How does an antibody grip a patch where rings and greasy side chains sit among charged groups and exposed backbone? This site on a bacterial BrnT family toxin poses that problem: a binder has to cover the nonpolar surfaces without stranding the polar atoms beside them.

The target sequence: MRYDFEWDPVKAKQNLRKHTISFQRAATIFRDPYMVSIFDEEHDETEERWVTIGIDEHHILLVVSHTFRQYSETTCTIRIISARKATTRERKQYEEGNS

The starting antibody Fv: VH: EVQLVQSGAEVKKPGSSVKVSCKASGGSLSDYPLSWVRQAPGQGLEWMGVISPINGNKNYAQKFQGRVTITADESTSTAYMELSSLRSEDTAVYYCARDEDNSRALAYWGQGTLVTVSS VL: NFMLTQPHSVSESPGKTVTISCTRSSGDIGSNKVQWYQQRPGSAPTTVIYENNKRFSGVPDRFSGSIDSSSNSASLTISGLKTEDEADYYCQSFDYGLLSMVFGGGTKLTVL

Predicted starting complex, target first:
């Protein structure tokens, strides 16, 4: 699966100020072979909304809120909405996997 | 029951490449990560890298970065490990091994593939 | 970024109890789950213990795993030792920073 990333520059600046995490950095969690994605049921849009938990390039566990839209069997677009450090509960969820 | 079946033993010359296959018998590759681990004669286990079959995300041990390529083909339920620029110290048994439930444990192991690198 | 250190060999008599240690070089042993694998000569490894202390399917209850914060180590304990337990044993943990598996160097268990 190839991921094309996009985001609103205003939201990216707000997130960096609030959480000290750039969306460029947040995008790197999608390279984590152990990332966990949780579907968020959206009622009003054609794009799926997700929360993904994964380790970034700086070895920090992040929680990234994003959309998902698939073009083809092998290509999708992810729009990053927010990114922050994981809580202790979220870290436990990531470490336990799907059990 | 999941069984991982690897390709047969290979003899290679220094400077060449080897590609070892690992097929999940009786089904598809798991949604869970698959690792490659090697063991030189008389030595311990050495982790080489991992692939997620769902999204193709990969990570390699630093020692093998630039020489190893791990791939997966869901349509054939087969994972591959290719090691290039072979040296005599690459002589080892190469195992594929699969996580279950994203536990970061290697629950199921292939039978191993002996790769001998000699002139 | 840590290493796992095991003794090179241990030995004990049939019927006795043996403990194989796995010491973590940096960070807390409890931060990352520890697995144990058995490898008999000429065979692929098999899983004995996962997630510190859970036995894999088909593993006898005389095998147990534990962790100890004071020594920063994990242990595999085999009670009622049998000659078929003679094998190499490896501990393994996961380094979340490197997204990598870390193996101990292995311990050869001899049953005398």

Residues are numbered sequentially along each chain, and the binder's are marked heavy or light. All structures and outcomes here come from computing and comparing predicted interfaces, not from measurement. Each trial mutates the best design so far, called the parent.

## Trial 1: Three loops

Problem: A variant with heavy N55H, heavy R104L and light L99I binds about as well as the parent. True or false?

Solution: False; it is predicted to bind worse. In the parent, heavy N55 makes a backbone hydrogen bond with target M1, heavy R104 lies against target Y34 and Y94 and bonds to the latter's backbone, and light L99 touches target D32 and I55. The variant cannot be placed reliably, and no single mutation can be blamed.

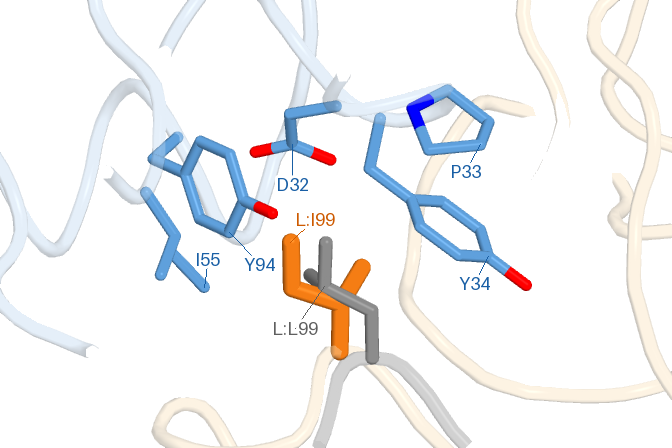
Light L99I, with the old side chain gray, the new one orange, and target residues including D32, Y34 and I55 blue. In every panel, a dashed line is a polar contact in that particular model; only those that persist from model to model count as bonds in the text.

## Trial 2: Amide to acid

Problem: Were the binder to carry heavy N57D, how would it fare?

Solution: Likely worse than the parent. Heavy N57, in CDR-H2, rests along target R31, D32 and P33 and hydrogen-bonds to the backbone of target F30 and D32. The variant's pose is uncertain, but aspartate lacks the amide's hydrogen-bond donor and may be repelled by target D32.

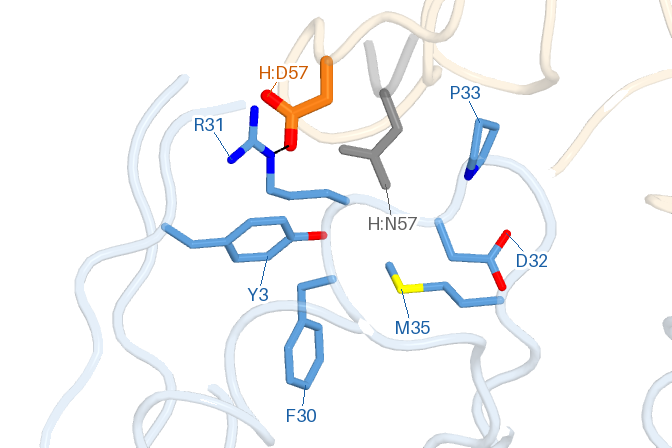
Heavy N57D with target F30, R31, D32 and P33.

## Trial 3: Ring to branch

Problem: Is this binder improved by light F94V?

Solution: It appears not; predicted binding worsens. Light F94, in CDR-L3, presses against target Y34. No dependable pose emerges with valine, which may be too small to fill an aromatic ring's place.

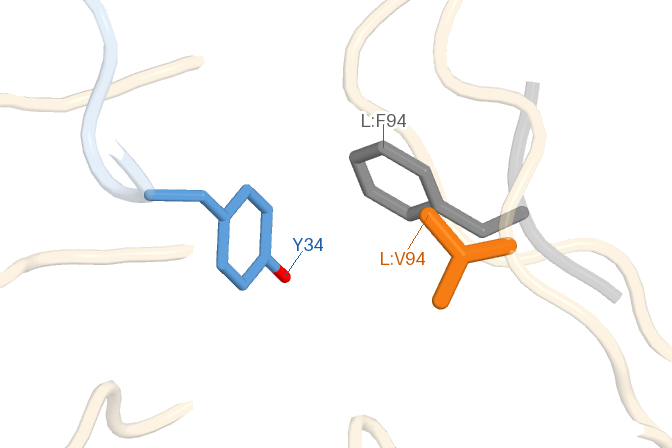
Light F94V with target Y34.

## Trial 4: Two serines and an isomer

Problem: Are heavy N102S, light N32S and light L99I together likely to harm binding?

Solution: No, they are predicted to help, and this variant becomes the parent. Light I99 keeps leucine's contacts with target D32 and I55 and adds target Y34, which heavy V50 now reaches too. Heavy 102 only grazes the target before and after, and light 32 makes no lasting contact. Closer packing around target Y34 may explain the gain, though the credit belongs to the set.

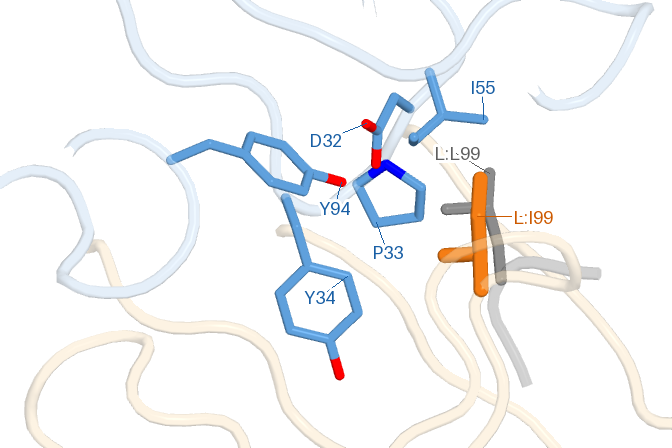
Light L99I with target D32, P33, Y34 and I55.

## Trial 5: Changing sizes

Problem: Would heavy V50G, heavy D101E and light G97A disrupt binding?

Solution: Yes, predicted binding is far worse. In the parent, heavy V50 covers target P33 and Y34, heavy D101 brushes target E96 and G97, and the backbone of light G97 hydrogen-bonds to target H59. Losing valine's packing is a plausible cause, but the mutations come together and yield no trustworthy pose.

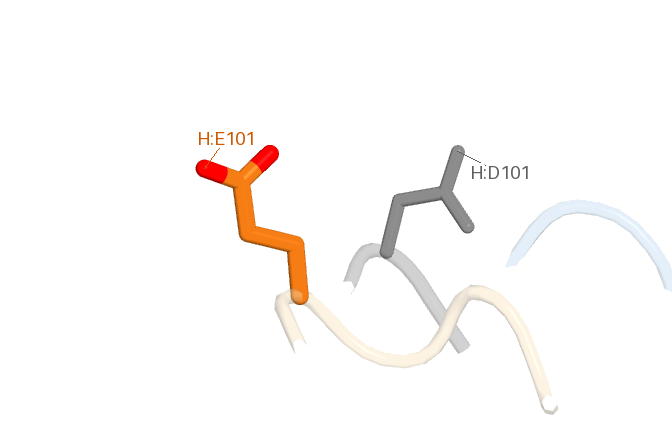
Heavy D101E, with no target residue near enough to draw.

## Trial 6: Methionine in CDR-H2

Problem: The heavy S52M variant and the parent bind about equally. True or false?

Solution: False; it is predicted to bind better and is carried forward. Both side chains sit against target P33, and light L98 gains a contact with target H59. Methionine's flexible, nonpolar chain probably suits the proline ring better than a small hydroxyl does.

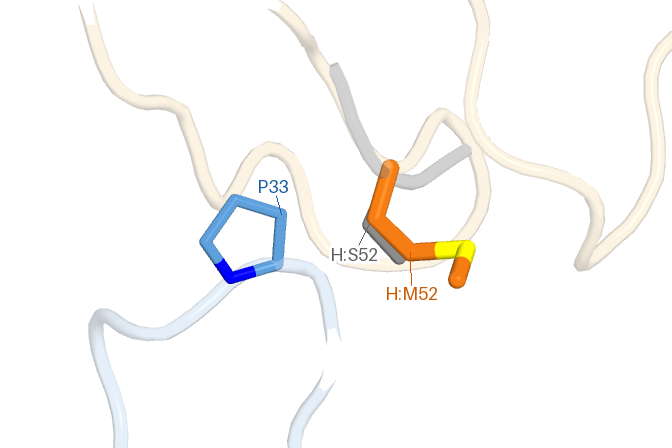
Heavy S52M with target P33.

## Trial 7: Three contact residues

Problem: How would the binder fare with heavy N57S, heavy R104Q and light Y96W?

Solution: Likely far worse. In the parent, heavy N57 bonds to the target backbone at F30 and D32, heavy R104 does so at target Y94, and light Y96 leans on target Y94 and E95. Shorter side chains may miss those bonds, but the new pose is too uncertain to tell.

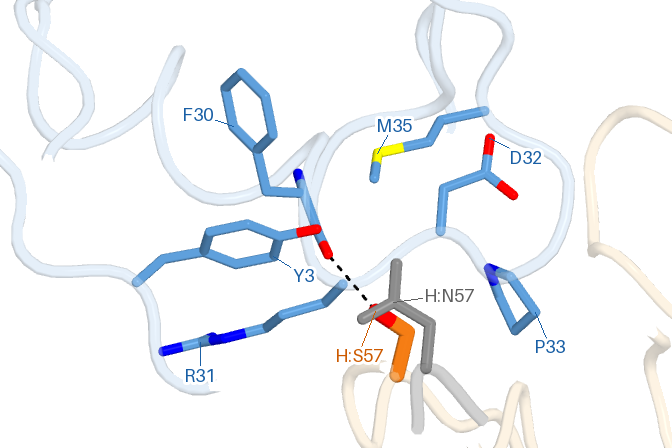
Heavy N57S with target F30, R31, D32 and P33.

## Trial 8: Lysine to threonine

Problem: Does heavy K58T improve the binder?

Solution: It appears not; predicted binding is about the same, and the parent stays. Either residue only skims target R31 and P33. Neighboring heavy N57 loses its packing and hydrogen bond with target D32, suggesting that this particular contact is dispensable.

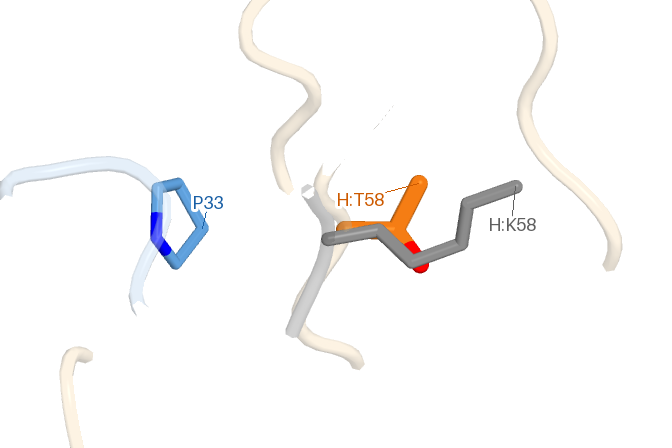
Heavy K58T with target P33.

## Trial 9: Three hydroxyls

Problem: Is combining heavy K58T, light F94Y and light G97S likely to be harmful?

Solution: No, likely beneficial, and all three enter the parent. Light S97 keeps the backbone hydrogen bond to target H59 and now packs against that residue. Light Y94 only brushes target Y34, where phenylalanine packed. Heavy V50 lets go of target P33, and heavy R104 loses its bond to target Y94. Since heavy K58T alone is neutral, the light mutations probably drive the gain, though neither is isolated.

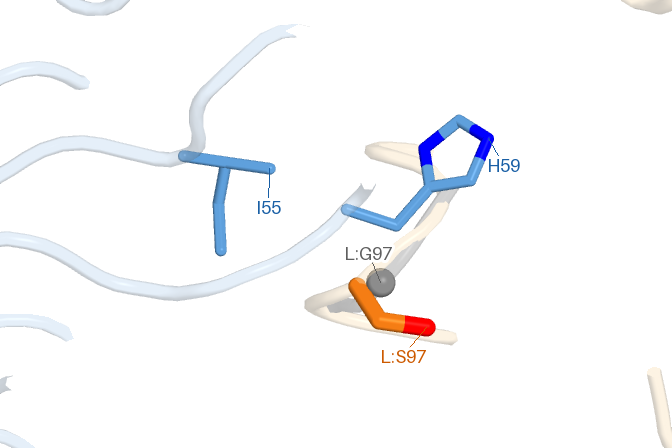
Light G97S with target I55 and H59.

## Trial 10: Histidines and a glycine

Problem: Would heavy Y32H, heavy D99H and heavy D101G disrupt binding?

Solution: Yes, modelled binding falls sharply. In this parent, heavy D101 in CDR-H3 touches target G97 and hydrogen-bonds to target N98; glycine gives that up and merely grazes target S99. Heavy H99 keeps aspartate's hydrogen bond to target Y34 but not its packing, while heavy 32 stays out of steady contact. Contacts regained by heavy R104 and light Y94 apparently cannot compensate.

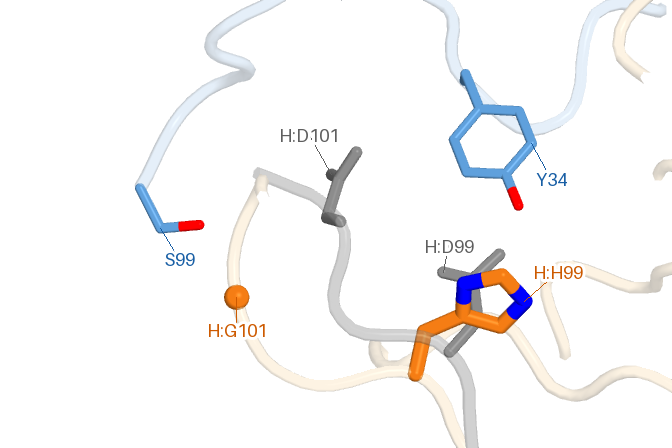
Heavy D101G and D99H with target Y34 and S99, the old binder laid onto the new pose.

## Trial 11: Both CDR3 loops

Problem: With heavy E100K, light Y94F and light M101L, binding stays about equal. True or false?

Solution: False; it is predicted to weaken. Light F94 packs against target Y34 and Y94, light L101 newly brushes target Y34, and heavy 100 has no stable contact with either charge. Heavy V50 and R104 regain contacts, while light L98 loses target H59. These changes, mostly gains, do not readily explain the decline.

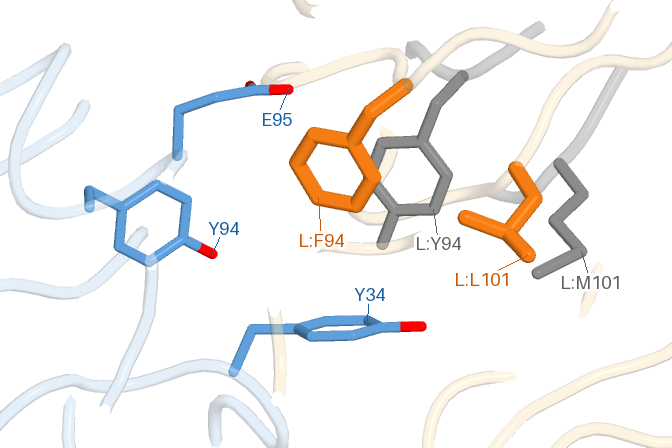
Light Y94F and M101L with target Y34, Y94 and E95.

## Trial 12: One histidine

Problem: Were the binder to carry only heavy D99H, how would it fare?

Solution: Likely far worse. Histidine packs against target Y34 but loses aspartate's hydrogen bond, even as heavy R104 gains bonds to the target backbone. In trial 10, histidine keeps that bond in a variant that also fares badly, so aspartate's charge or compact size may matter as well.

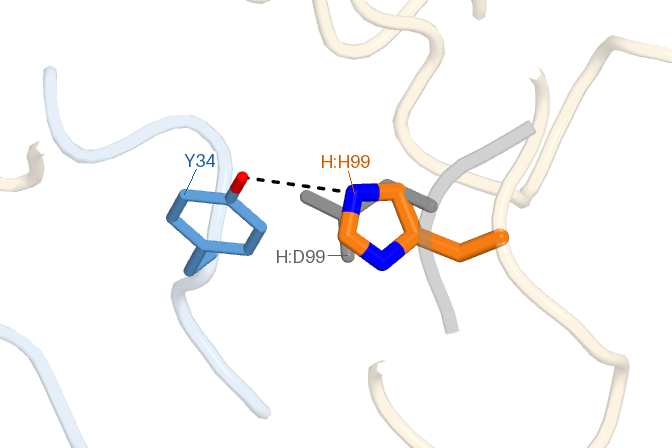
Heavy D99H with target Y34, the old binder laid onto the new pose.

## Trial 13: Methionine to leucine

Problem: Is the binder improved by light M101L alone?

Solution: It appears not; computed binding worsens, which could account for trial 11. Methionine makes no steady target contact, whereas leucine grazes target Y34 and light Y94 settles against that ring. The contacts offer no clear reason; perhaps the branched side chain fits less well beneath the loops.

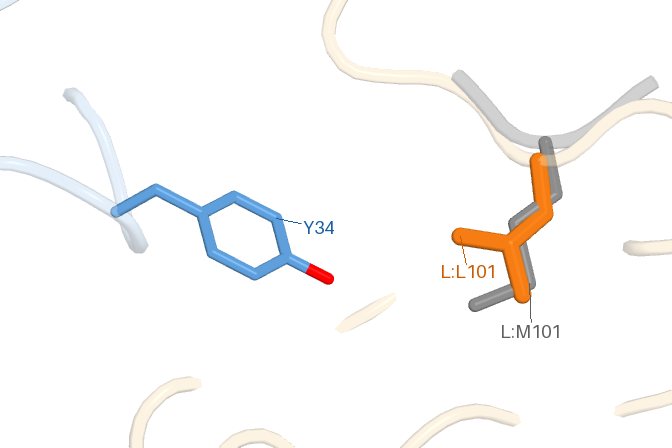
Light M101L with target Y34.

## Trial 14: Across the light chain

Problem: Are light K33L, F56P and Y94F likely to harm binding?

Solution: Yes, the predicted loss is large. Light L33 gains packing and a backbone hydrogen bond with target E95, light F94 packs against target Y34, and light 56 remains out of contact. Other contacts form too, though light L98 loses target H59. The contacts leave the drop unexplained.

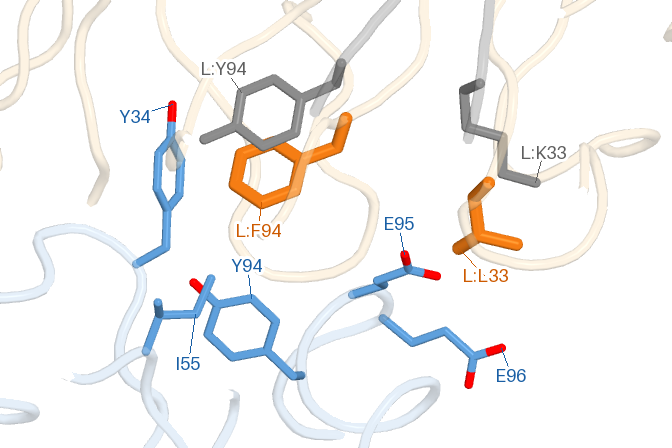
Light Y94F and K33L with target Y34, Y94, E95 and E96.

## Trial 15: Leucine in CDR-L1

Problem: Would light K33L by itself disrupt binding?

Solution: Yes, it is predicted to be far worse, enough to account for trial 14. Neither residue holds a steady target contact here. Lysine may support the neighboring loops or offer a longer-range attraction to target E95 and E96.

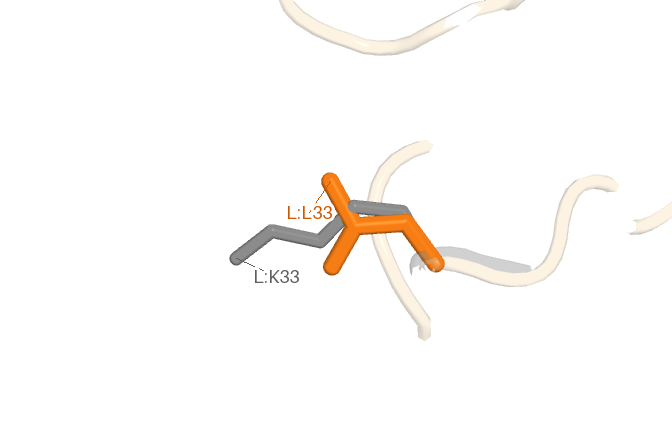
Light K33L, with no target residue near enough to draw.

## What the target asks for

The best design comes from trial 9 and carries heavy S52M, K58T and N102S with light N32S, F94Y, G97S and L99I. It is predicted to bind far better than the start, with moderate confidence in the modelled interface.

Its sequence: VH: EVQLVQSGAEVKKPGSSVKVSCKASGGSLSDYPLSWVRQAPGQGLEWMGVIMPINGNTNYAQKFQGRVTITADESTSTAYMELSSLRSEDTAVYYCARDEDSSRALAYWGQGTLVTVSS VL: NFMLTQPHSVSESPGKTVTISCTRSSGDIGSSKVQWYQQRPGSAPTTVIYENNKRFSGVPDRFSGSIDSSSNSASLTISGLKTEDEADYYCQSYDYSLISMVFGGGTKLTVL

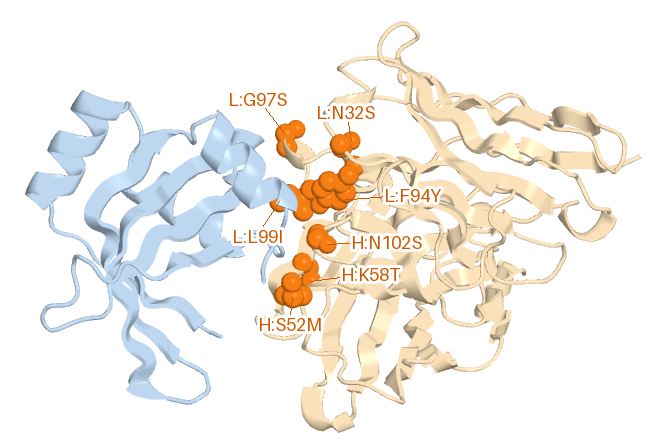
The final complex, with the target pale blue, the binder pale orange, and side chains that differ from the start as orange spheres.

The predictions favor a largely nonpolar cradle for target P33 and Y34, built from heavy P33, V50 and M52 and light I99, with heavy R104 alongside. Around it they favor specific polar partners: an amide at heavy 57 for the target F30 backbone, and aspartate at heavy 99 for target Y34. Aspartate at heavy 101 for target N98 and serine at light 97 for target H59 also look useful, although, like heavy V50, heavy R104 and light I99, they are tested only in combinations.

The predictions also favor keeping an aromatic ring at light 94, lysine at light 33 and methionine at light 101, despite their scant direct contact. They argue against aspartate at heavy 57, histidine at heavy 99, valine at light 94 and leucine at light 33 or 101, even where the swap adds contacts.